Substitutions in a minibinder against an amino acid-binding protein

The target is an amino acid-binding protein from a Verrucomicrobiota bacterium.

Target sequence: MTFTLRRQLTVALENEPGRLASISRLLANSGVTIDGLCVIDNIEQGVVRILPSDADVCHDHLTSRGFYVVESEILAVNLSNMHGILARVTEALAHGKVNIDYAYVTAARDAGYSMLAMKVSDLPLAESILEELAFDGSLPSD

Starting binder: GSPLEEALEVGLKLVESPELRKKLYDSLSPEQREIAKDPIEEALNADPSDMVVAIEPSKDDPDNLVITVADLESEDGSGVIVARMTRKELLSLS

A model of the two together, with the target as the first chain:
Amino acid sequence: MTFTLRRQLTVALENEPGRLASISRLLANSGVTIDGLCVIDNIEQGVVRILPSDADVCHDHLTSRGFYVVESEILAVNLSNMHGILARVTEALAHGKVNIDYAYVTAARDAGYSMLAMKVSDLPLAESILEELAFDGSLPSD
Amino acid sequence: GSPLEEALEVGLKLVESPELRKKLYDSLSPEQREIAKDPIEEALNADPSDMVVAIEPSKDDPDNLVITVADLESEDGSGVIVARMTRKELLSLS
Repeated sequence: MTFTLRRQLTVALENEPGRLASISRLLANSGVTIDGLCVIDNIEQGVVRILPSDADVCHDHLTSRGFYVVESEILAVNLSNMHGILARVTEALAHGKVNIDYAYVTAARDAGYSMLAMKVSDLPLAESILEELAFDGSLPSD
Repeated sequence: GSPLEEALEVGLKLVESPELRKKLYDSLSPEQREIAKDPIEEALNADPSDMVVAIEPSKDDPDNLVITVADLESEDGSGVIVARMTRKELLSLS
């Protein structure tokens, strides 16, 4: 099992038609691929969460067009075509008392595997838990 | 084990299955369908390699979920389904 920290961009949408399409067109023209997308439709304010292939390029394109963008870090786990990894990851985080605030699953187009992206309540602790889990999974059993 | 893990397993199935995406859409109330506002055929029929499924538990009640099913190749944002349902309701789809 492998995991990485990925940079996530959260973009504020005004509650107007076509803002998501404007973002989609902007990003398509920039050469940045989107590996994850989460849309939160809130009556008063909407947001979209983007997991871009190149966060600096994506951020610059969005802010140059007047979007308000916040960056955060997210844990991305390679699921390796085995659903048992999803259960092991979620159980390890729960045992360590790390909450998963939200998550999304997607195909990693260039790598040929599914990805689990998670926003967690305690990132340093979650990293330590996943490092131990990855170490155990890559070594013989005791 | 974890309640979110079971929901995410359904999420993986939603990525792979147009039929399950159809079941999800058909489970929506008329009010929920109006919020979606999409030509839903794009999200229902999209290639699994273009699909993202997001699951966010409500902060007020973690048994209430917001589920987003999105086609990353949508040109106008029309390939998005947003569903609000309980974890039990989501699990019953599969």

Every structure and every effect on binding described here is computed, not measured.

1. What happens when the binder's first helix takes Glu5 to Tyr, Glu9 to Asp and Gly11 to His? Glu5 rests on target Leu86, Ala87 and Thr90, Glu9 also meets Leu86, and Gly11 grazes target Val105. Prediction: binding weakens greatly, so the starting design remains the parent, the design that substitutions are made in. No reliable complex emerges, leaving the cause open, though two new rings may crowd this helix face.

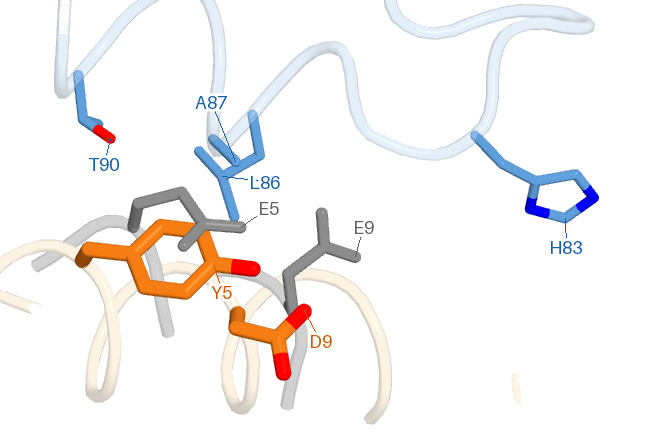
Glu5 to Tyr and Glu9 to Asp near target Leu86, Ala87 and Thr90, with old side chains gray, new ones orange and target residues blue. Dashes in these pictures mark polar contacts in a single prediction; the text goes by what most predictions agree on, which may be fewer bonds.

2. How do Leu4 to Ile, Val53 to Ser and Glu75 to Met fare? Leu4 lies against target Ile100, Val53 in the first strand pairs backbones with target Val105, and loop residue Glu75 brushes target Arg25. Prediction: much weaker binding. Met75 gains contacts with target Ser24 and Leu37, but Ile4 hardly reaches its partner and binder Met51 loses its hydrogen bond to target Thr106. Ser53 keeps the backbone pairing, although serine may support a strand less well than valine.

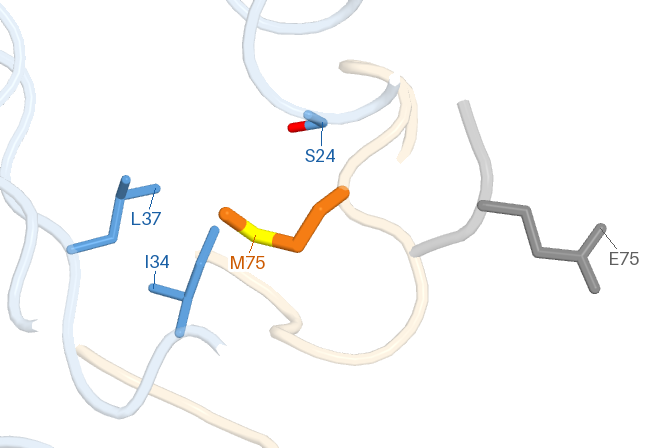
Glu75 to Met near target Ser24, Ile34 and Leu37, with the old binder laid onto the new pose.

3. What about Leu8 to His, Glu9 to Pro and Leu72 to Ser? Leu8 nestles among target Leu86, Ala103 and Leu116, Glu9 touches Leu86, and loop residue Leu72 covers target Ile34, Asp35 and Arg109. Prediction: binding weakens sharply, and the binder's placement is uncertain. A polar ring in a greasy patch and a proline within a helix are both plausible causes.

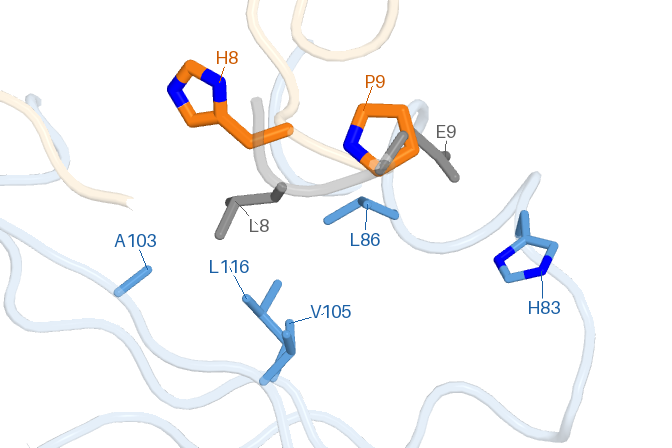
Leu8 to His and Glu9 to Pro near target Leu86, Ala103 and Leu116, with the variant laid onto the parent's pose.

4. What follows from Ile35 to Gln, Met51 to Val and Val80 to Glu? Ile35 in the third helix has no lasting contact, the Met51 backbone bonds to target Thr106, and Val80 in the third strand meets target Leu20. Prediction: far weaker binding. Glu80 forms a salt bridge with target Arg19, while Val51 loses the hydrogen bond and packing on target Tyr104 and Ile34 thins. The charge pair may not repay the lost nonpolar contact.

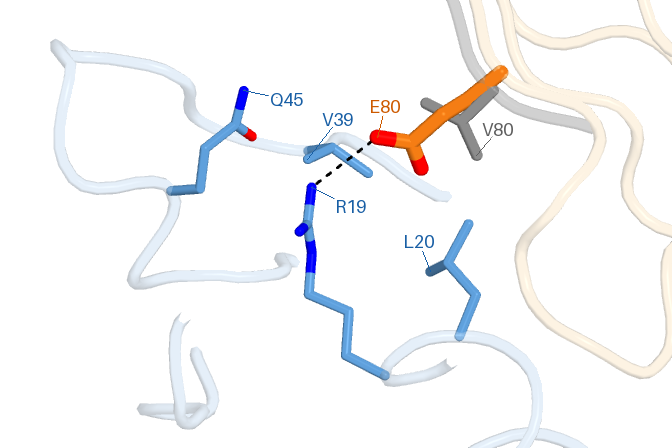
Val80 to Glu near target Arg19 and Leu20.

5. How does the binder respond to Leu8 to Ala, Leu72 to Phe and Arg84 to His? The leucines cover the patches around target Leu86 and Ile34, and Arg84 in the third strand bonds to the backbone of target Asp41. Prediction: binding weakens greatly. There is no dependable structure to inspect, but alanine probably leaves a gap where Leu8 sat.

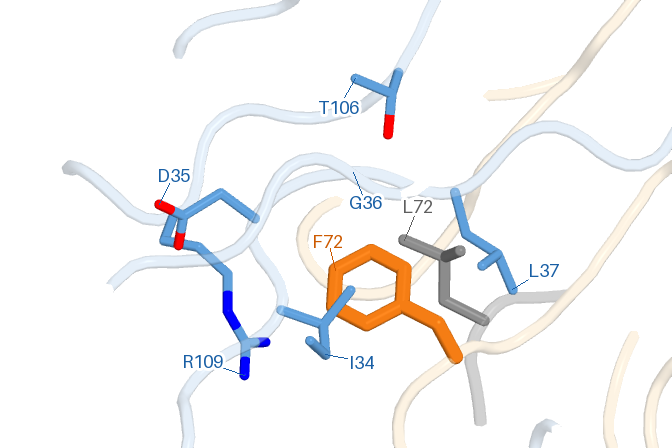
Leu72 to Phe near target Ile34, Asp35 and Arg109.

6. What do Leu4 to Ile, Ala70 to Ser and Leu72 to Pro do? Leu4 meets target Ile100, Ala70 in the second strand skims target Leu37, and Leu72 lies on target Ile34, Asp35 and Arg109. Prediction: binding is about unchanged, and the parent stays. The binder shifts, with Pro72 making a backbone hydrogen bond to target Ala28 while contacts with target Ile100 and Thr106 fade. Gains and losses seem to cancel.

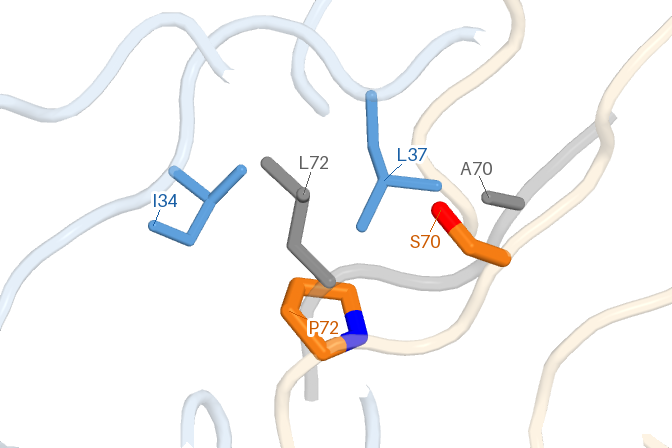
Leu72 to Pro and Ala70 to Ser near target Ile34 and Leu37, with the old binder laid onto the new pose.

7. What comes of Glu5 to Asp, Glu56 to Asp and Leu72 to Asn? Glu5 lies along target Leu86, Ala87 and Thr90, and Leu72 beside target Ile34. Glu56 in the first strand touches target Ile40 and Tyr102 and forms a salt bridge with target Arg49. Prediction: binding weakens. Asp56 keeps the bridge but loses the packing, Asp5 sits near the like charge of target Glu91, and Asn72 switches to target Leu37. The shorter acids probably cover too little surface.

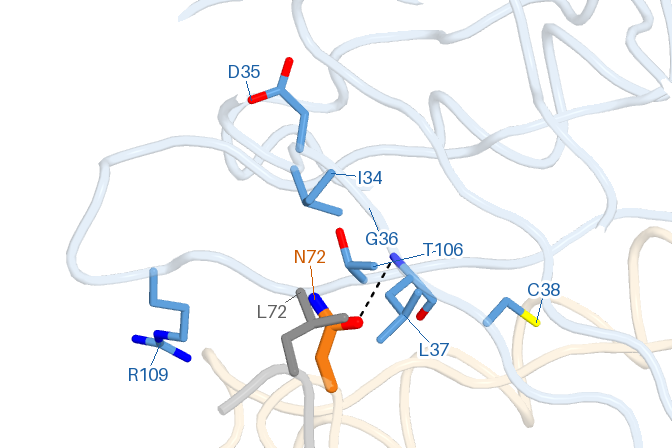
Leu72 to Asn near target Ile34, Asp35 and Leu37.

8. What is the effect of Gly11 to Ala and Ser49 to Ala? Gly11 grazes target Val105, and loop residue Ser49 brushes target Ala107 and Arg109. Prediction: binding strengthens, and this becomes the parent. The contacts stay the same and do not explain the gain, though alanine may steady the helix better than flexible glycine.

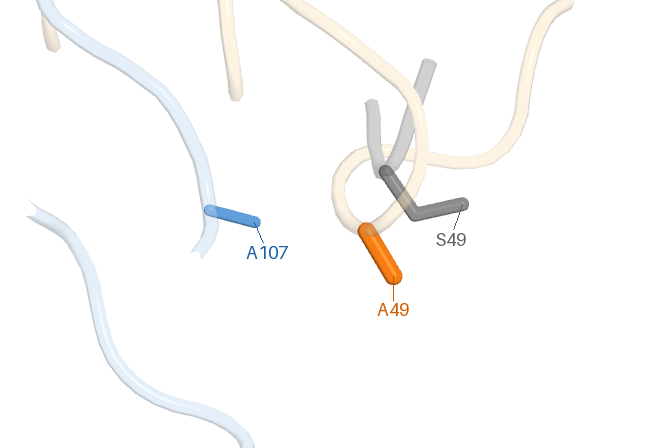
Ser49 to Ala near target Ala107.

9. Where do Glu9 to Lys, Pro57 to Glu and Leu72 to Ile lead? Glu9 leans on target Leu86, Pro57 skims target Asp101, and Leu72 spans target Ile34, Asp35 and Arg109. Prediction: weaker binding. Lys9 only brushes its partner, Glu57 makes no lasting contact, and Ile72 keeps just Ile34. Several small packing losses probably add up.

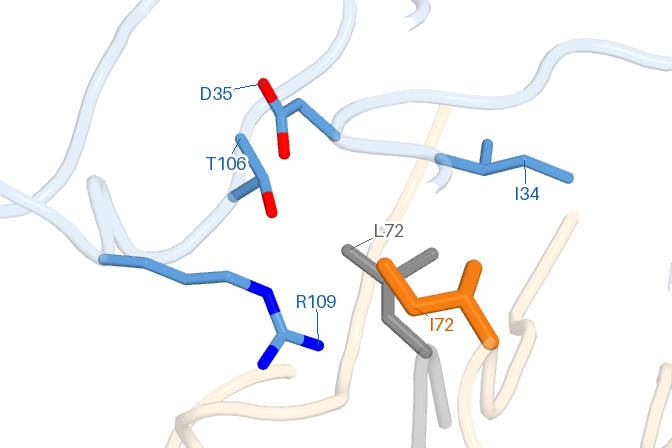
Leu72 to Ile near target Ile34, Asp35 and Arg109.

10. How about Ala49 to Phe, Ile55 to His and Leu72 to Glu? Ala49 grazes target Ala107 and Arg109, Ile55 pairs backbones with target Ala103, and Leu72 covers the patch around target Asp35. Prediction: binding weakens greatly, with no trustworthy placement. Histidine may disturb the paired strand, and the glutamate may repel Asp35.

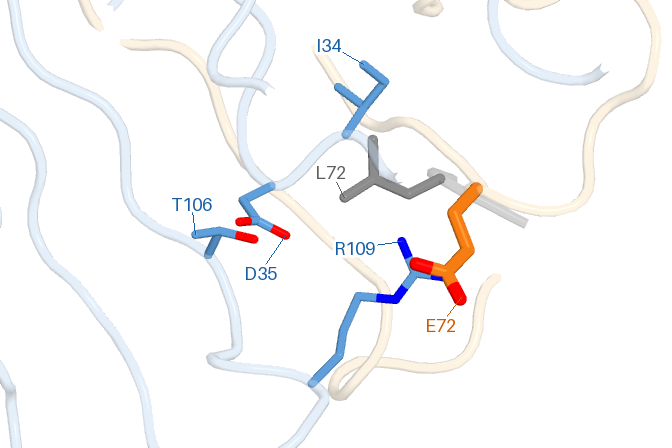
Leu72 to Glu near target Ile34, Asp35 and Arg109, with the variant laid onto the parent's pose.

11. What does Val82 to Gln do alone? This third-strand valine has no consistent contact with the target. Prediction: it weakens binding. Gln82 gains a hydrogen bond to the backbone of target Asn42, and binder Asp50 pairs with target Arg109, but binder Asp60 nears target Glu44. That repulsion, or losing a good strand-forming residue, may outweigh the new bonds.

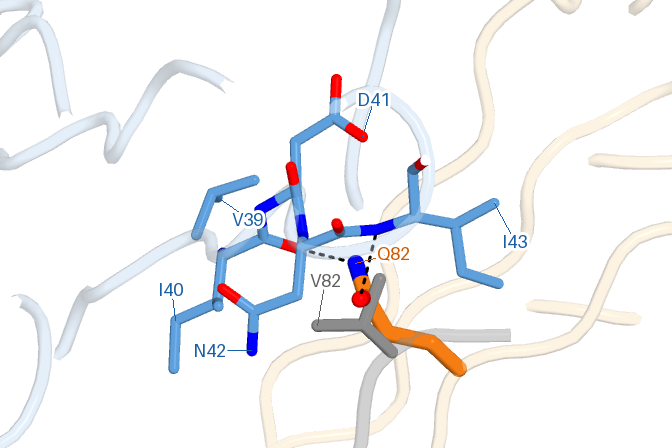
Val82 to Gln near target Val39 and Asn42.

12. And Arg84 to Thr? In this parent, Arg84 only brushes target Asp41. Prediction: binding weakens. Thr84 has no lasting contact, and removing a positive charge near the aspartate may matter, though so faint a contact is thin evidence.

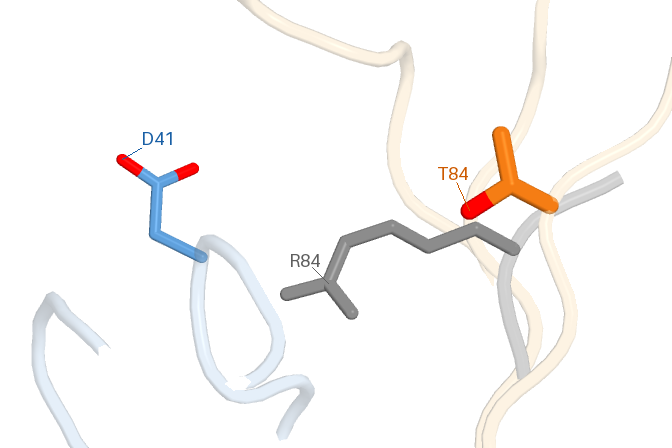
Arg84 to Thr near target Asp41.

13. How does Met51 to Val fare by itself? Here Met51 lightly touches target Val105, Thr106 and Ala107. Prediction: binding strengthens, giving a new parent. Val51 makes the same light contacts, so the benefit may come from valine's preference for strands. The same substitution appears in step 4, showing how a combination can hide a useful change.

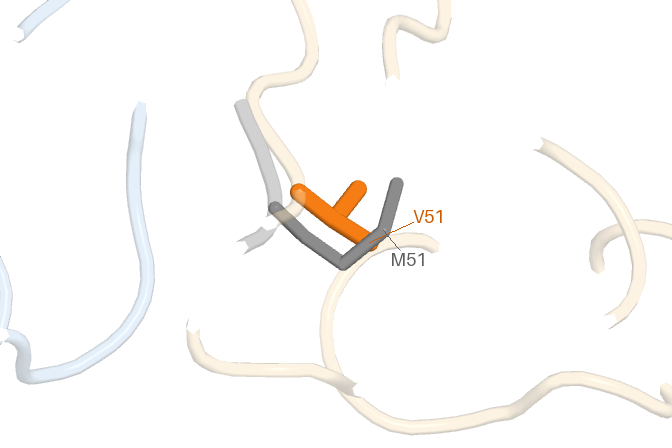
Met51 to Val, with no target residue close enough to be drawn.

14. What results from Ser2 to Asn, Leu8 to Val and Pro48 to Thr? Loop residues Ser2 and Pro48 graze target Thr90 and Ala107 respectively, and Leu8 sits on target Leu86 and Ala103. Prediction: much weaker binding. Asn2 reaches target Ile100, Val8 trades target Ala103 for Leu116, and binder Thr68 loses its packing on target Val39. Valine, shorter and less suited to helices, is a likely contributor.

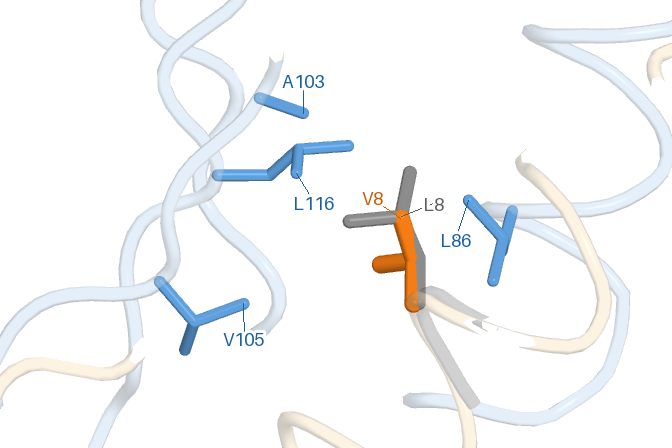
Leu8 to Val near target Leu86, Ala103 and Leu116.

15. What happens with Val66 to Trp, Ser78 to Ile and Arg84 to Ala? Neither Val66 in the second strand nor loop residue Ser78 holds a contact, while Arg84 bonds to the backbone of target Asp41. Prediction: binding strengthens, and all three enter the parent. Trp66 spreads over target Ile40, Asp41 and Asn42. Ile78 settles against target Leu27 and Ile34, its backbone bonding to target Ser24. Ala84 loses its contact, but the newly covered surface probably more than compensates, though no single substitution can take the credit.

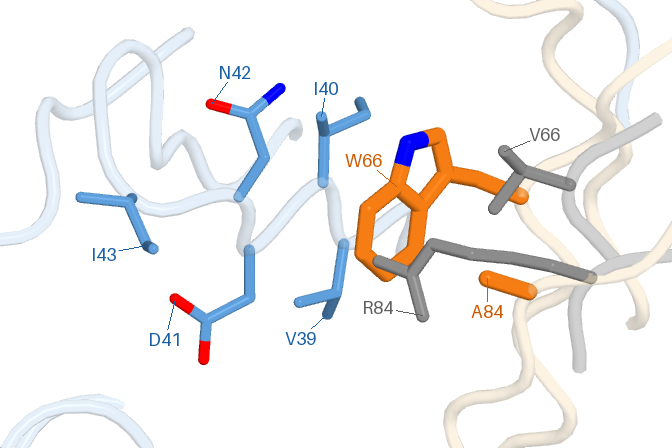
Val66 to Trp and Arg84 to Ala near target Ile40, Asp41 and Asn42.

16. What do Val52 to Phe and Glu56 to Tyr bring to the first strand? Val52 touches target Gly36, Tyr104 and Thr106, and Glu56 meets target Ile40, Tyr102 and Arg49. Prediction: binding weakens. Phe52 adds target Asp35, Val105 and Met115, and Tyr56 adds target Cys38, but the salt bridge with Arg49 disappears. That loss, or extra bulk beside the paired strands, may cost more than the packing returns.

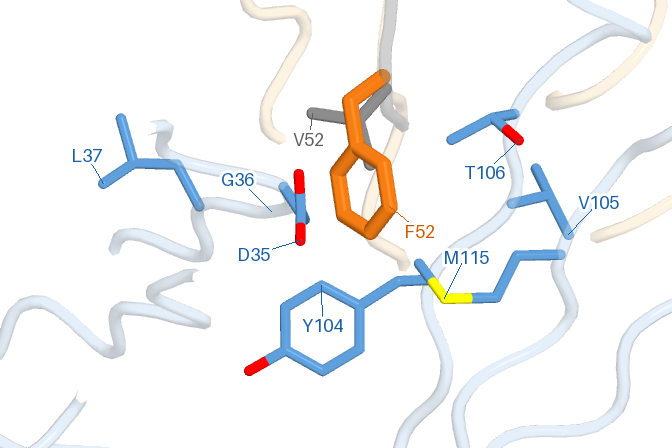
Val52 to Phe near target Gly36, Tyr104, Thr106 and Met115.

17. How does Leu72 to Met compare? Leu72 now rests on target Ile34 and Asp35. Prediction: binding holds about level, and the parent is kept. Met72 retains only Ile34, suggesting that the Asp35 contact contributes little.

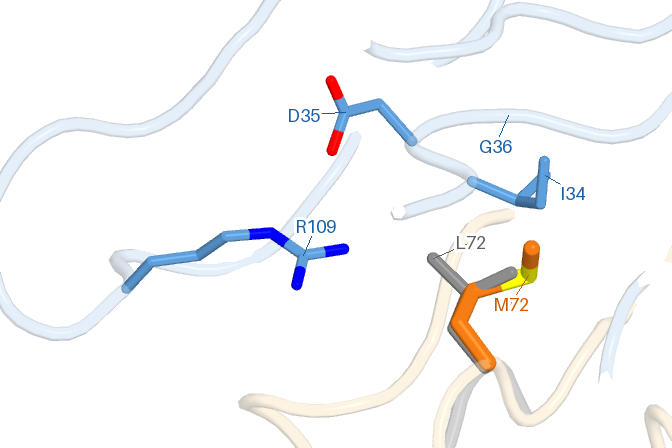
Leu72 to Met near target Ile34 and Asp35.

18. What follows from Leu8 to Gln, Ala11 to Glu and Val15 to Asn? Along the first helix, Leu8 meets target Leu86 and Ala103, Ala11 skims target Val105, and Val15 covers target Val105, Thr106 and Ala107. Prediction: binding weakens sharply, and no reliable complex emerges. Polar groups here would probably give up water without finding partners on this mostly nonpolar surface.

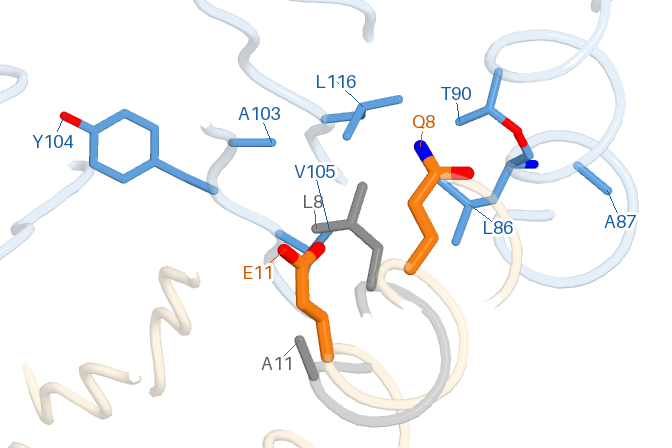
Leu8 to Gln and Ala11 to Glu near target Leu86, Ala103 and Val105, with the variant laid onto the parent's pose.

19. What does the charge reversal Asp60 to Lys do? Asp60 lies in a loop without a regular target partner. Prediction: binding is essentially unchanged, and the parent stays. Lys60 just reaches target Glu44, probably too loosely for the opposite charges to matter.

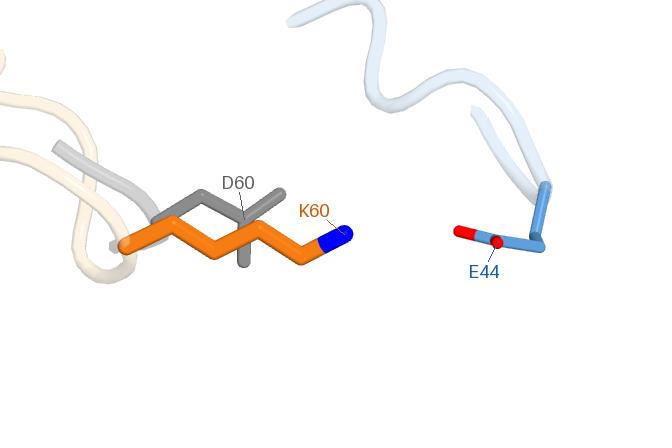
Asp60 to Lys near target Glu44.

The best design comes from step 15. It carries Gly11 to Ala, Ser49 to Ala, Met51 to Val, Val66 to Trp, Ser78 to Ile and Arg84 to Ala, and is predicted to bind far more strongly than the start, with a confidently modelled interface.

Final binder: GSPLEEALEVALKLVESPELRKKLYDSLSPEQREIAKDPIEEALNADPADVVVAIEPSKDDPDNLWITVADLESEDGIGVIVAAMTRKELLSLS

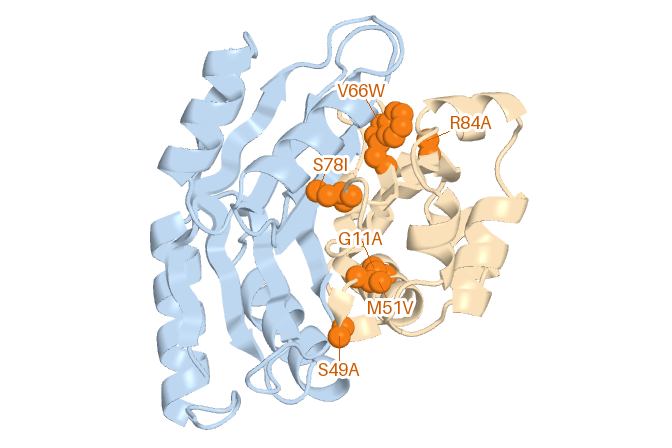
The final complex, with the target pale blue, the binder pale orange and side chains that differ from the start as orange spheres.

The predictions favor a binder strand that pairs with the target's own, through backbone bonds from binder Val53 and Ile55 to target Val105 and Ala103. Along it, they favor valine at 51, a compact side chain at 52, and glutamate at 56, which both packs and reaches target Arg49. They also favor a nonpolar face on the first helix, formed by Leu8, Ala11 and Val15. Every variant replacing Leu8 is predicted to bind much more weakly, although each carries other changes too.

Farther out, the predictions favor large hydrophobic residues at binder positions 66 and 78, tested together, to cover the surfaces around target Ile40 and Leu27. Binder position 72 accepts leucine or methionine. The changes to avoid appear to be polar residues on the helix face, shorter acids at 5 and 56, aromatic rings at 52 and 56 together, and polar replacements for the strand valines at 53, 80 and 82, even when they add a hydrogen bond or salt bridge.